# Side-chain changes in an antibody Fv modelled against a JmjC domain-containing protein

An arginine projects from a strand of the target and meets acidic side chains from two different antibody loops. The surrounding site mixes further basic residues with acidic ones and exposed valines. It belongs to a JmjC domain-containing protein from Thermotogaceae, and the sequence used may be a single domain. All structures and binding outcomes described here come from computation, not experiment.

Target sequence: MDEPIKMSSAEKLTPLIEGLQARKIKFESPSVGKAEIHRDWHDLYVVLEGRAKVQLGELSGQIDEVSVGELRSNEMKVEQEIELTEGDILLIPAGVAHRTIVDSFYLQWVFKIPRVRG

Starting Fv: VH: QVQLQQSGPRLVRPSQTLSLTCAISGDSINSEEEGWSWIRQSPSRGLEWLGRTYFDDKWHDDYAVSVKSRITVNPDTSRNQFTLQLNSVTPEDTALYYCAREYIDFFKGLVNTRYWGQGTLVTVSS VL: QSALTQPASVSGSPGQSITISCTGTSSDGGNLKYVSWYQQHPDKAPKVLLYEDSHRASGVSSRFSGSKSGNTASLTISGLQAEDQADYHCSSVASGWTVVFGGGTKLTVL

Structure prediction before any mutation:
Amino acid sequence: MDEPIKMSSAEKLTPLIEGLQARKIKFESPSVGKAEIHRDWHDLYVVLEGRAKVQLGELSGQIDEVSVGELRSNEMKVEQEIELTEGDILLIPAGVAHRTIVDSFYLQWVFKIPRVRG
Amino acid sequence: QVQLQQSGPRLVRPSQTLSLTCAISGDSINSEEEGWSWIRQSPSRGLEWLGRTYFDDKWHDDYAVSVKSRITVNPDTSRNQFTLQLNSVTPEDTALYYCAREYIDFFKGLVNTRYWGQGTLVTVSS
Amino acid sequence: QSALTQPASVSGSPGQSITISCTGTSSDGGNLKYVSWYQQHPDKAPKVLLYEDSHRASGVSSRFSGSKSGNTASLTISGLQAEDQADYHCSSVASGWTVVFGGGTKLTVL
Repeated sequence: MDEPIKMSSAEKLTPLIEGLQARKIKFESPSVGKAEIHRDWHDLYVVLEGRAKVQLGELSGQIDEVSVGELRSNEMKVEQEIELTEGDILLIPAGVAHRTIVDSFYLQWVFKIPRVRG
Repeated sequence: QVQLQQSGPRLVRPSQTLSLTCAISGDSINSEEEGWSWIRQSPSRGLEWLGRTYFDDKWHDDYAVSVKSRITVNPDTSRNQFTLQLNSVTPEDTALYYCAREYIDFFKGLVNTRYWGQGTLVTVSS
Repeated sequence: QSALTQPASVSGSPGQSITISCTGTSSDGGNLKYVSWYQQHPDKAPKVLLYEDSHRASGVSSRFSGSKSGNTASLTISGLQAEDQADYHCSSVASGWTVVFGGGTKLTVL
């Protein structure tokens, strides 16, 4: 990359540099996210405003592989819950089931980081 | 689990508008990464993708070039359903119409059609 | 006119392997992208067998396999069974996020 990249908003996952993607996500009302696994991507959350909870654990119920390496479910066995507030960063490793719970307003960046083969 | 249930008239006269409805259960129509599409099937043309609507911060649509001037796919979030409207129909629009749910990854350019409705045979004749 | 070319029909005997081809109509920028395969029994909606060229959908037998080389994708059914008699369709992602289908292949199990 020869030039700096500045992003103030990204409504869809947007490439930054070789593999790295970013999205700015706003929640304006209560929501419970769908449980997800990303086999090939780490999720890095950077909290800008508000509060959320991230539940971690295992997918349960009917598990859909919606695309290669991308799993979804409406049900999850929760093993850990992490609270996030303004200024926090959370890295969710590839392969870890997670969902985000928001009680009110919440704003974050999500960076998708490719899993590096070891 | 997601289910798609179709409804609508089975006979439409030429020059009128074909309208079909697809009700969604098991998930919300405004789920992200999801596309809500219509596909038709006839003996002469086989399966033909017509268009979709999808939610990404607001509602968007994509339409096949062959029908782009005549088609509208509309979401109805209050009833958790979406509709097909195809204007100015001719007997060539006689087909078995399916609604479908797609997974979409805009970065990869990926579209996976995952779930299909039961199909509705629409005949266009006078 | 289908954007993707499939043979109109193929046949095989129980226990044999058969292959159905799916070829794009463009030699360069129209190479196949993310090919899916669907099985359709009479009077039924299509059911996804494979997606992203070679990945089996949940619950689909390992007798079904897919490959893609250049502008041609292939569906192979090994250990052919009577219930495999159906229509088979391929699809690809095309420009503008649209989807295009092949003309369909009728498989007869003799």

Numbering runs sequentially along each chain, without an antibody scheme. Binder residues are labelled heavy or light, and all others are the target's. Each design is compared with the baseline, the best design so far, which is initially the starting Fv.

## Heavy Asp56→Glu and Asn112→Gly

Combining heavy Asp56→Glu and Asn112→Gly is expected to reduce affinity greatly. In the baseline, heavy Asp56 of CDR-H2 forms a salt bridge with Arg23, and heavy Asn112 of CDR-H3 hydrogen-bonds to the Val66 backbone. The variant cannot be placed reliably on the target, so its contacts offer no explanation, and neither change is kept.

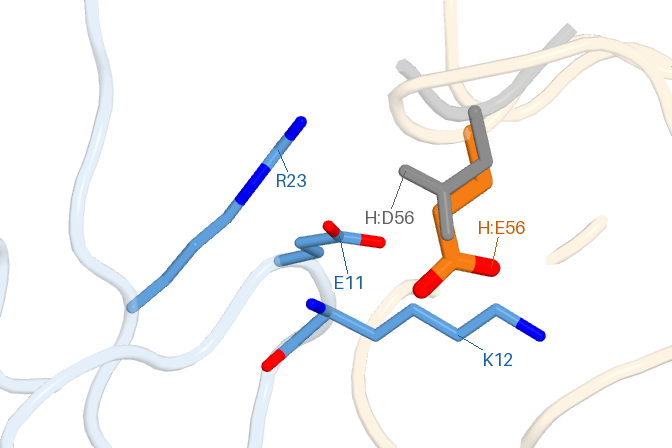
Heavy Asp56→Glu is overlaid on the baseline pose, with the old side chain gray, the new one orange, and target Glu11, Lys12 and Arg23 blue. Only one of the repeated predictions is pictured each time, with dashes for its possible hydrogen bonds; the discussion ignores those that don't recur across predictions.

## Heavy Arg114→Leu

With heavy Arg114→Leu in CDR-H3, computed binding goes up, and this design becomes the baseline. The arginine pairs with Asp64, hydrogen-bonds to the Glu65 backbone and rests against Val66. Leucine keeps only the valine contact, and light Tyr51 also loses its bond to Glu65. In exchange, CDR-H1 gains backbone hydrogen bonds to Asn74 and Arg72 and a salt bridge from heavy Glu34 to Lys34. A nonpolar partner suits Val66, and may let the neighbouring loop settle more favourably.

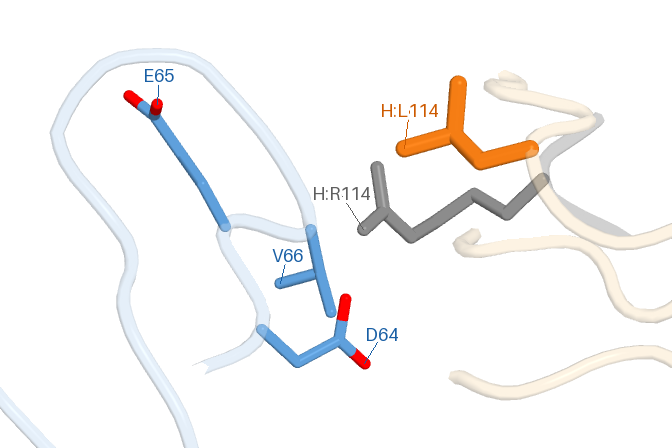
Heavy Arg114→Leu is shown beside target Asp64, Glu65 and Val66.

## Heavy Glu34→Trp and Leu114→Phe

Heavy Glu34→Trp with Leu114→Phe is predicted to be harmful, so the baseline stands. Heavy Glu34 in CDR-H1 bridges Lys34 and Arg72, while the leucine touches Val66. Neither aromatic replacement finds a stable contact, and the pose moves. Lost charge pairing, excess bulk or both could be responsible.

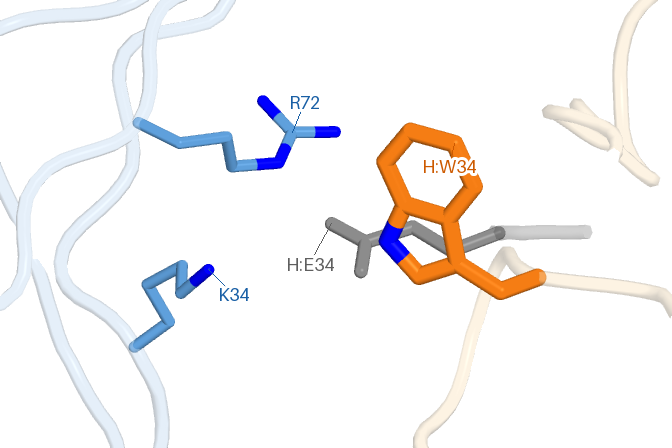
Heavy Glu34→Trp appears with target Lys34 and Arg72.

## Heavy Ser31→Asp and Asn112→Tyr

Computed binding goes down sharply with heavy Ser31→Asp and Asn112→Tyr, and both are discarded. The serine, in CDR-H1, only grazes Lys34, whereas the asparagine bonds to the Val66 backbone. No dependable pose emerges. The same happens in the design carrying heavy Gly112, which suggests that the asparagine matters, although each case includes a second change.

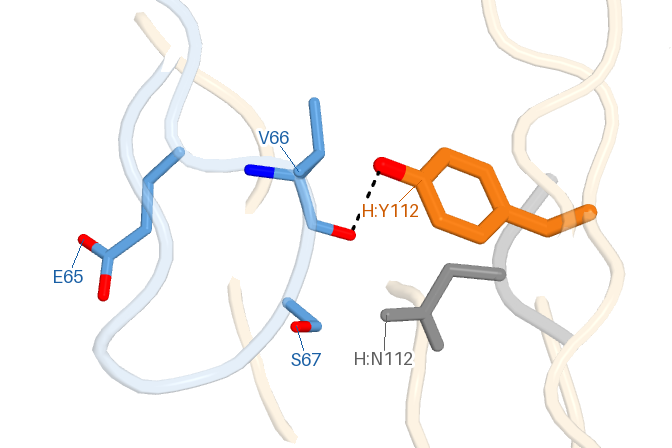
Heavy Asn112→Tyr is drawn with target Glu65, Val66 and Ser67.

## Heavy Ser31→Tyr and Asp57→Ser

Together, heavy Ser31→Tyr and Asp57→Ser are expected to enhance affinity, and both enter the baseline. The tyrosine lies against Gly33 and Lys34, covering a loop that serine hardly reaches. In CDR-H2, heavy Ser57 removes a negative charge near Glu11 and hydrogen-bonds to the Lys26 backbone. In CDR-H3, heavy Phe107 leaves Pro15 and gains Ala22 and Arg23, while heavy Phe106 also meets Arg23. Better packing and relief of repulsion are both plausible contributors.

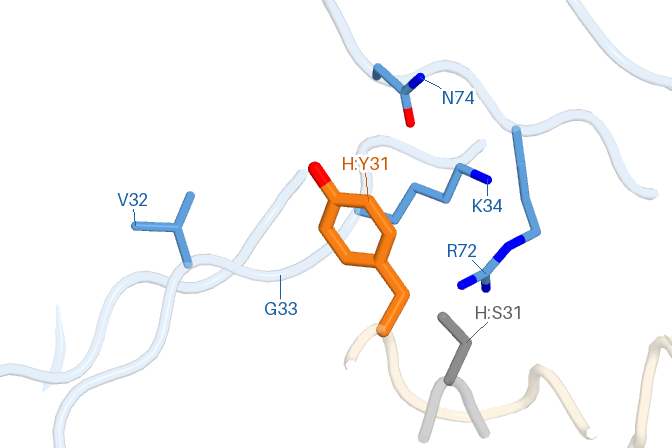
Heavy Ser31→Tyr is seen among target Val32, Gly33, Lys34, Arg72 and Asn74.

## Heavy Phe107→His and Tyr115→His

The pair heavy Phe107→His and Tyr115→His is predicted to be deleterious and is not retained. The phenylalanine sits against Gln21, Ala22, Arg23, Val110 and Lys112, but histidine reaches only Pro15 and Gln21. Heavy Tyr115, at the end of CDR-H3, both touches and hydrogen-bonds to Asp64, which its replacement merely brushes. The smaller, more polar rings seem to fill these places less well, though their effects cannot be separated.

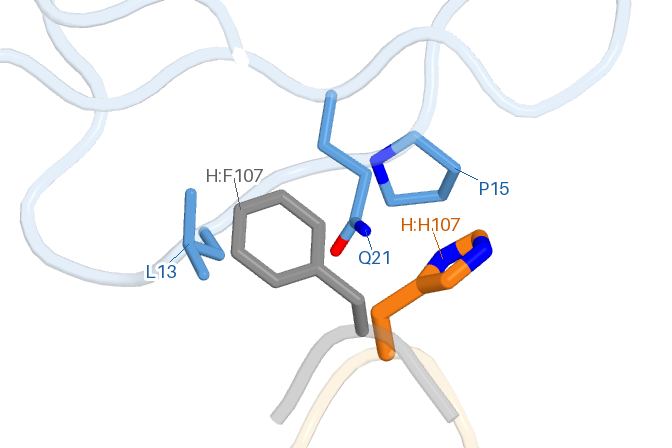
Heavy Phe107→His is shown near target Leu13, Pro15 and Gln21, with the old binder overlaid on the new pose.

## Heavy Phe107→Thr

On its own, heavy Phe107→Thr is expected to reduce affinity severely, leaving the baseline in place. Threonine hydrogen-bonds to the Leu13 backbone and touches Pro15 and Gln21, but gives up Ala22, Arg23, Val110 and Lys112. Heavy Phe106 also loses Arg23. A new hydrogen bond apparently cannot repay the loss of a broad, nonpolar ring surface.

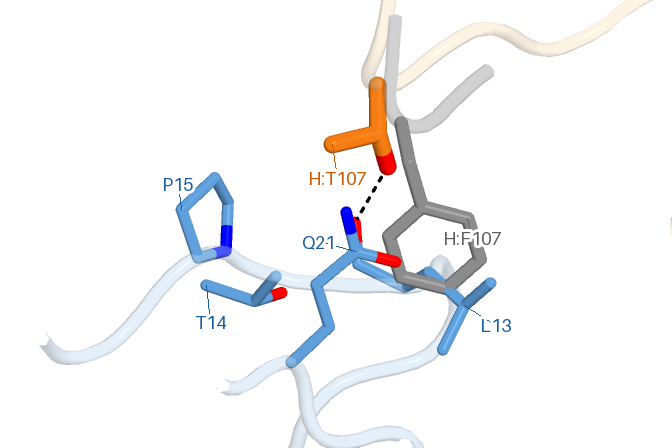
Heavy Phe107→Thr appears with target Leu13, Thr14, Pro15 and Gln21, the old binder superposed on the new pose.

## Heavy Phe107→Gln and Asn112→Leu

When heavy Phe107→Gln accompanies Asn112→Leu, computed binding goes down, and neither is carried forward. Glutamine retains only Gln21 among the ring's partners. Leucine touches Val66, but its side chain cannot supply the asparagine's hydrogen bond. The Fv shifts and makes new contacts, including heavy Asp105 with Ser67, which appear insufficient to compensate.

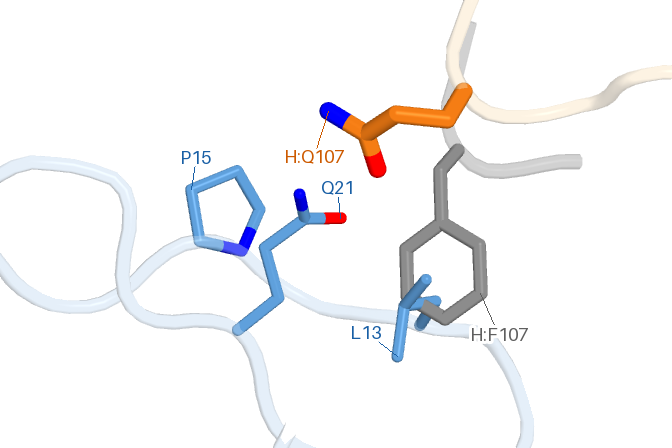
Heavy Phe107→Gln is drawn beside target Leu13, Pro15 and Gln21, with the old binder placed on the new pose.

## Heavy Tyr31→Thr

Heavy Tyr31→Thr is predicted to be harmful, so tyrosine stays. Threonine still meets Lys34 but no longer Gly33. Farther away, heavy Ser57 loses its bond to Lys26, heavy Phe106 loses Arg23, and heavy Phe107 trades Ala22 for Pro15. This isolated change supports a contribution from the tyrosine itself, perhaps partly through how it seats the other loops.

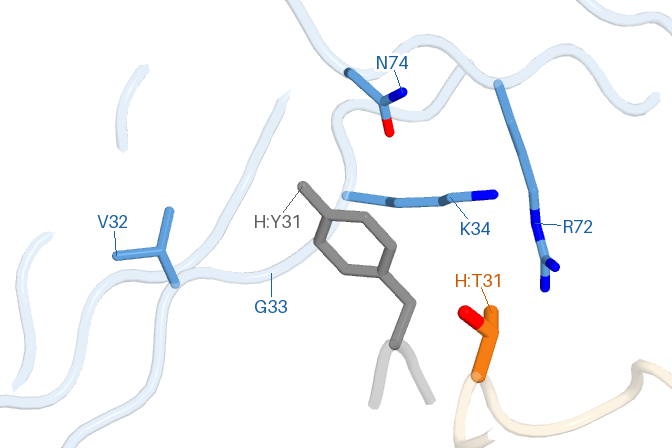
Heavy Tyr31→Thr is shown with target Val32, Gly33, Lys34, Arg72 and Asn74.

## Heavy Glu32→Ile and Lys108→Arg

Heavy Glu32→Ile with Lys108→Arg is predicted to be beneficial, and both join the baseline. In CDR-H1, isoleucine preserves the backbone hydrogen bond to Arg72. In CDR-H3, the lysine leans on Trp41, whereas arginine lies along Gln21 and hydrogen-bonds to Ser67. Its long side chain and guanidinium group may suit spanning these two strands, but the pairing prevents crediting it alone.

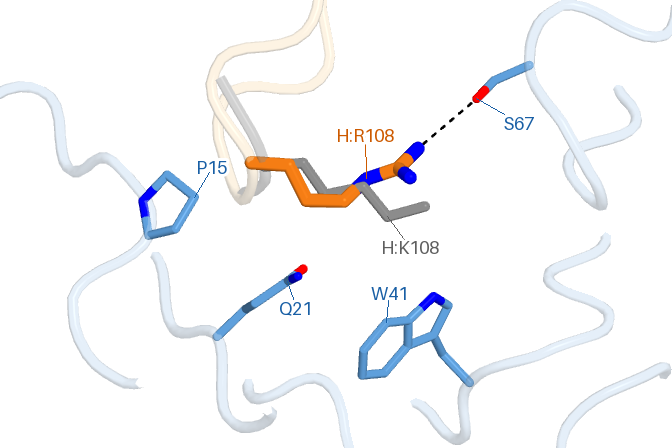
Heavy Lys108→Arg is seen with target Pro15, Gln21, Trp41 and Ser67.

## Heavy Leu110→Ile

The CDR-H3 change heavy Leu110→Ile is predicted to be neutral, and the baseline keeps leucine. Both isomers only skim Ser67. Heavy Arg108 loses its hydrogen bond to that serine at no evident cost, which cautions against giving this bond much weight.

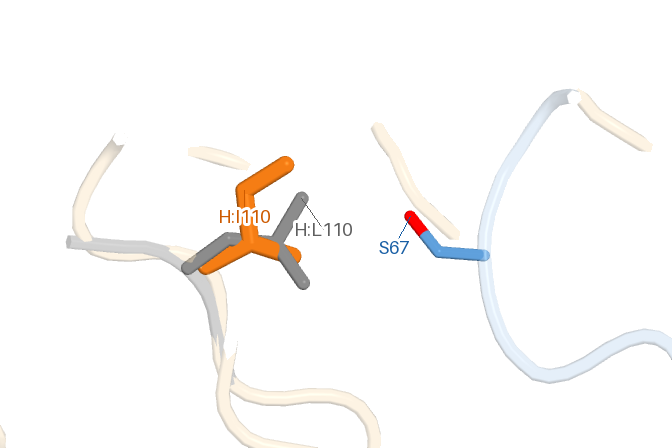
Heavy Leu110→Ile appears next to target Ser67.

## Heavy Tyr31→His and Phe107→Asn

With heavy Tyr31→His and Phe107→Asn, computed binding goes down steeply, and the design is set aside. Histidine keeps Lys34 but loses Gly33. Asparagine abandons the phenylalanine's partners for Pro15 and a hydrogen bond to the Leu13 backbone. Each resembles the threonine variant at its position, so both may contribute.

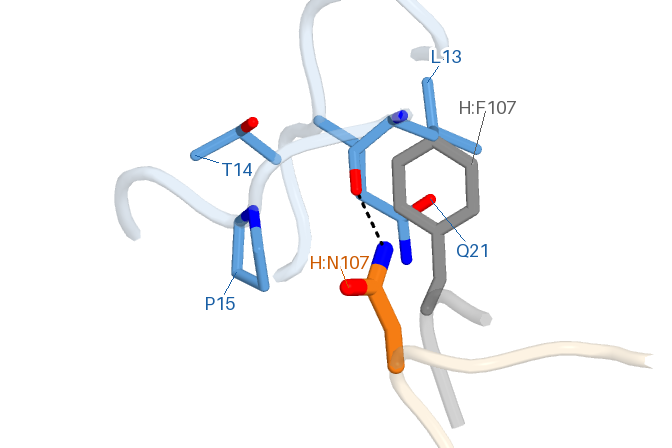
Heavy Phe107→Asn is shown with target Leu13, Thr14, Pro15 and Gln21, the old binder overlaid on the new pose.

## Heavy Ile32→Arg and Arg108→Lys

Pairing heavy Ile32→Arg with Arg108→Lys is predicted to be strongly deleterious, and the baseline holds. The new arginine touches Arg23, Ile25 and Phe27, but places its positive charge beside that of Arg23. The lysine gives up Gln21 and Ser67 for a faint contact with Trp41. Charge repulsion may outweigh the added packing, with the return to lysine possibly adding to the cost.

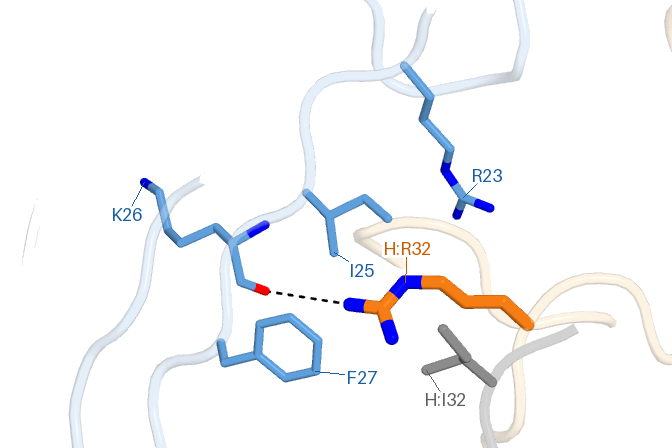
Heavy Ile32→Arg is drawn with target Arg23, Ile25, Lys26 and Phe27.

## Heavy Ile32→Leu and Leu110→Arg

Heavy Ile32→Leu with Leu110→Arg is expected to reduce affinity greatly and is not adopted. The local contacts do not explain this: leucine keeps the backbone bond to Arg72 and adds Ile25, while arginine hydrogen-bonds to Ser67. The cost may arise elsewhere in CDR-H3, where heavy Arg101 loses its salt bridge to Asp64, heavy Phe106 loses Arg23 and heavy Phe107 loses Val110.

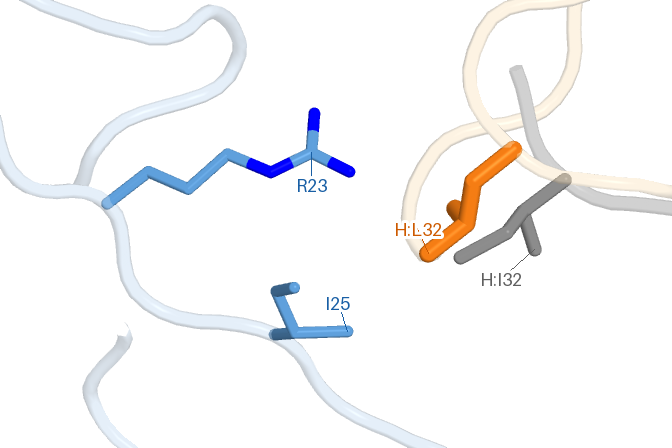
Heavy Ile32→Leu appears beside target Arg23 and Ile25.

## Heavy Arg101→Tyr and Phe107→Ala

Computed binding goes down for heavy Arg101→Tyr with Phe107→Ala, so neither is kept. Tyrosine removes a positive charge near Lys34, but sacrifices the Asp64 salt bridge and scarcely reaches Val66. Alanine meets Leu13, Pro15 and Gln21, and is presumably too small to cover the ring's site. Either loss could account for the decline.

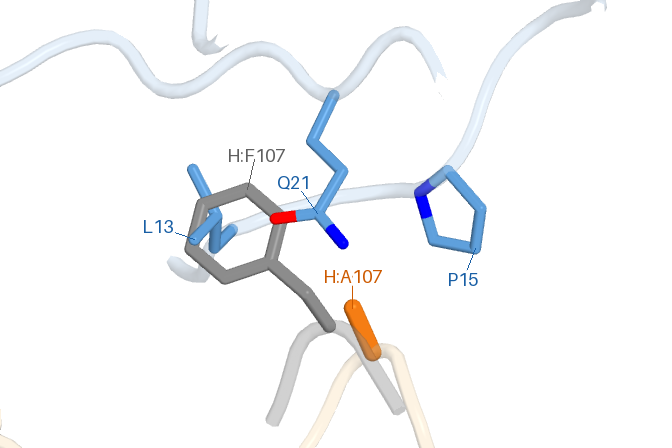
Heavy Phe107→Ala is seen near target Leu13, Pro15 and Gln21, with the old binder superposed on the new pose.

## Heavy Asp27→Ala and Phe107→Met

Heavy Asp27→Ala with Phe107→Met is predicted to be very harmful, and the baseline is unchanged. Alanine removes a CDR-H1 salt bridge to Lys34, and heavy Glu34 loses its bridge to the same lysine. Methionine settles against Leu13, Pro15 and Gln21, missing most of the phenylalanine's partners. Hydrophobicity alone thus seems not to reproduce the ring's fit, although the lost charge pairs confound the outcome.

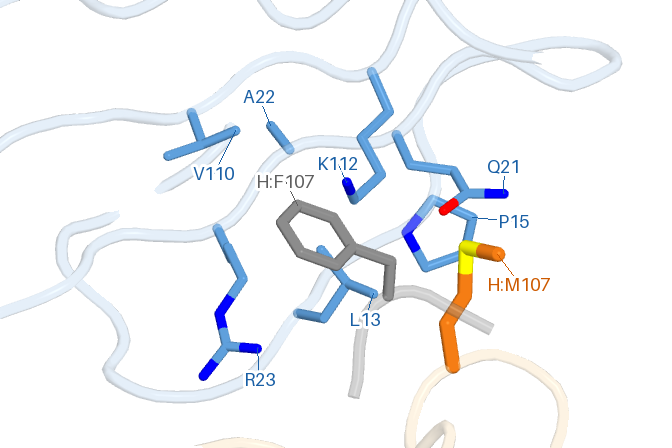
Heavy Phe107→Met is shown among target Leu13, Pro15, Gln21, Ala22, Arg23, Val110 and Lys112.

## Heavy Glu34→Tyr

Heavy Glu34→Tyr is expected to reduce affinity, and glutamate is retained. Its salt bridges with Lys34 and Arg72 give way to simple packing against Lys34, and heavy Ile32 loses its backbone bond to Arg72. Read alongside the tryptophan variant, this suggests that the two basic residues are better served by negative charge than by aromatic bulk.

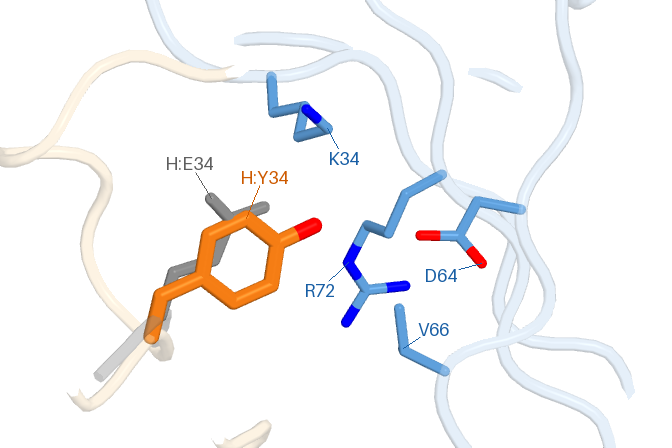
Heavy Glu34→Tyr is drawn with target Lys34, Asp64, Val66 and Arg72.

## The resulting Fv and the target's preferences

The best design overall carries heavy Ser31→Tyr, Glu32→Ile, Asp57→Ser, Lys108→Arg and Arg114→Leu. Its predicted binding is far better than that of the starting Fv, and its interface is modelled with confidence.

Final Fv: VH: QVQLQQSGPRLVRPSQTLSLTCAISGDSINYIEEGWSWIRQSPSRGLEWLGRTYFDSKWHDDYAVSVKSRITVNPDTSRNQFTLQLNSVTPEDTALYYCAREYIDFFRGLVNTLYWGQGTLVTVSS VL: QSALTQPASVSGSPGQSITISCTGTSSDGGNLKYVSWYQQHPDKAPKVLLYEDSHRASGVSSRFSGSKSGNTASLTISGLQAEDQADYHCSSVASGWTVVFGGGTKLTVL

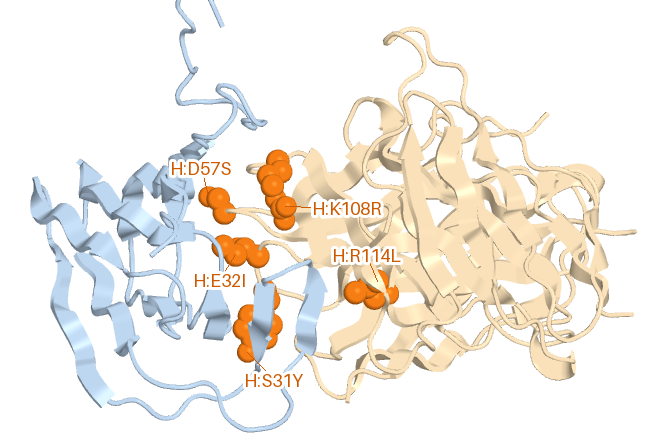
The whole final complex shows the target in pale blue and the binder in pale orange, with side chains that differ from the start as orange spheres.

The predictions favor phenylalanine at heavy 107, against the Gln21–Arg23 strand, Val110 and Lys112; every design replacing it fares worse. In CDR-H1, they favor tyrosine at heavy 31 over Gly33 and Lys34, and glutamate at heavy 34 facing Lys34 and Arg72. At heavy 114, leucine against Val66 is preferred to arginine. Single changes support each of these choices.

Paired changes point less firmly to aspartate at heavy 27 and 56, isoleucine at heavy 32, uncharged serine at heavy 57, arginine at heavy 101 and 108, and hydrogen-bonding asparagine and tyrosine at heavy 112 and 115. Light Tyr51, Glu52 and His55 cover Ser67 and Val68, but alternatives there are untested.

Computed binding is best preserved by avoiding smaller or polar substitutes for heavy Phe107, aromatics in place of heavy Glu34 and, more tentatively, positive charge beside Arg23. Above all, the predictions favor keeping the heavy loops seated together, since a new local hydrogen bond repeatedly fails to offset contacts lost across the site.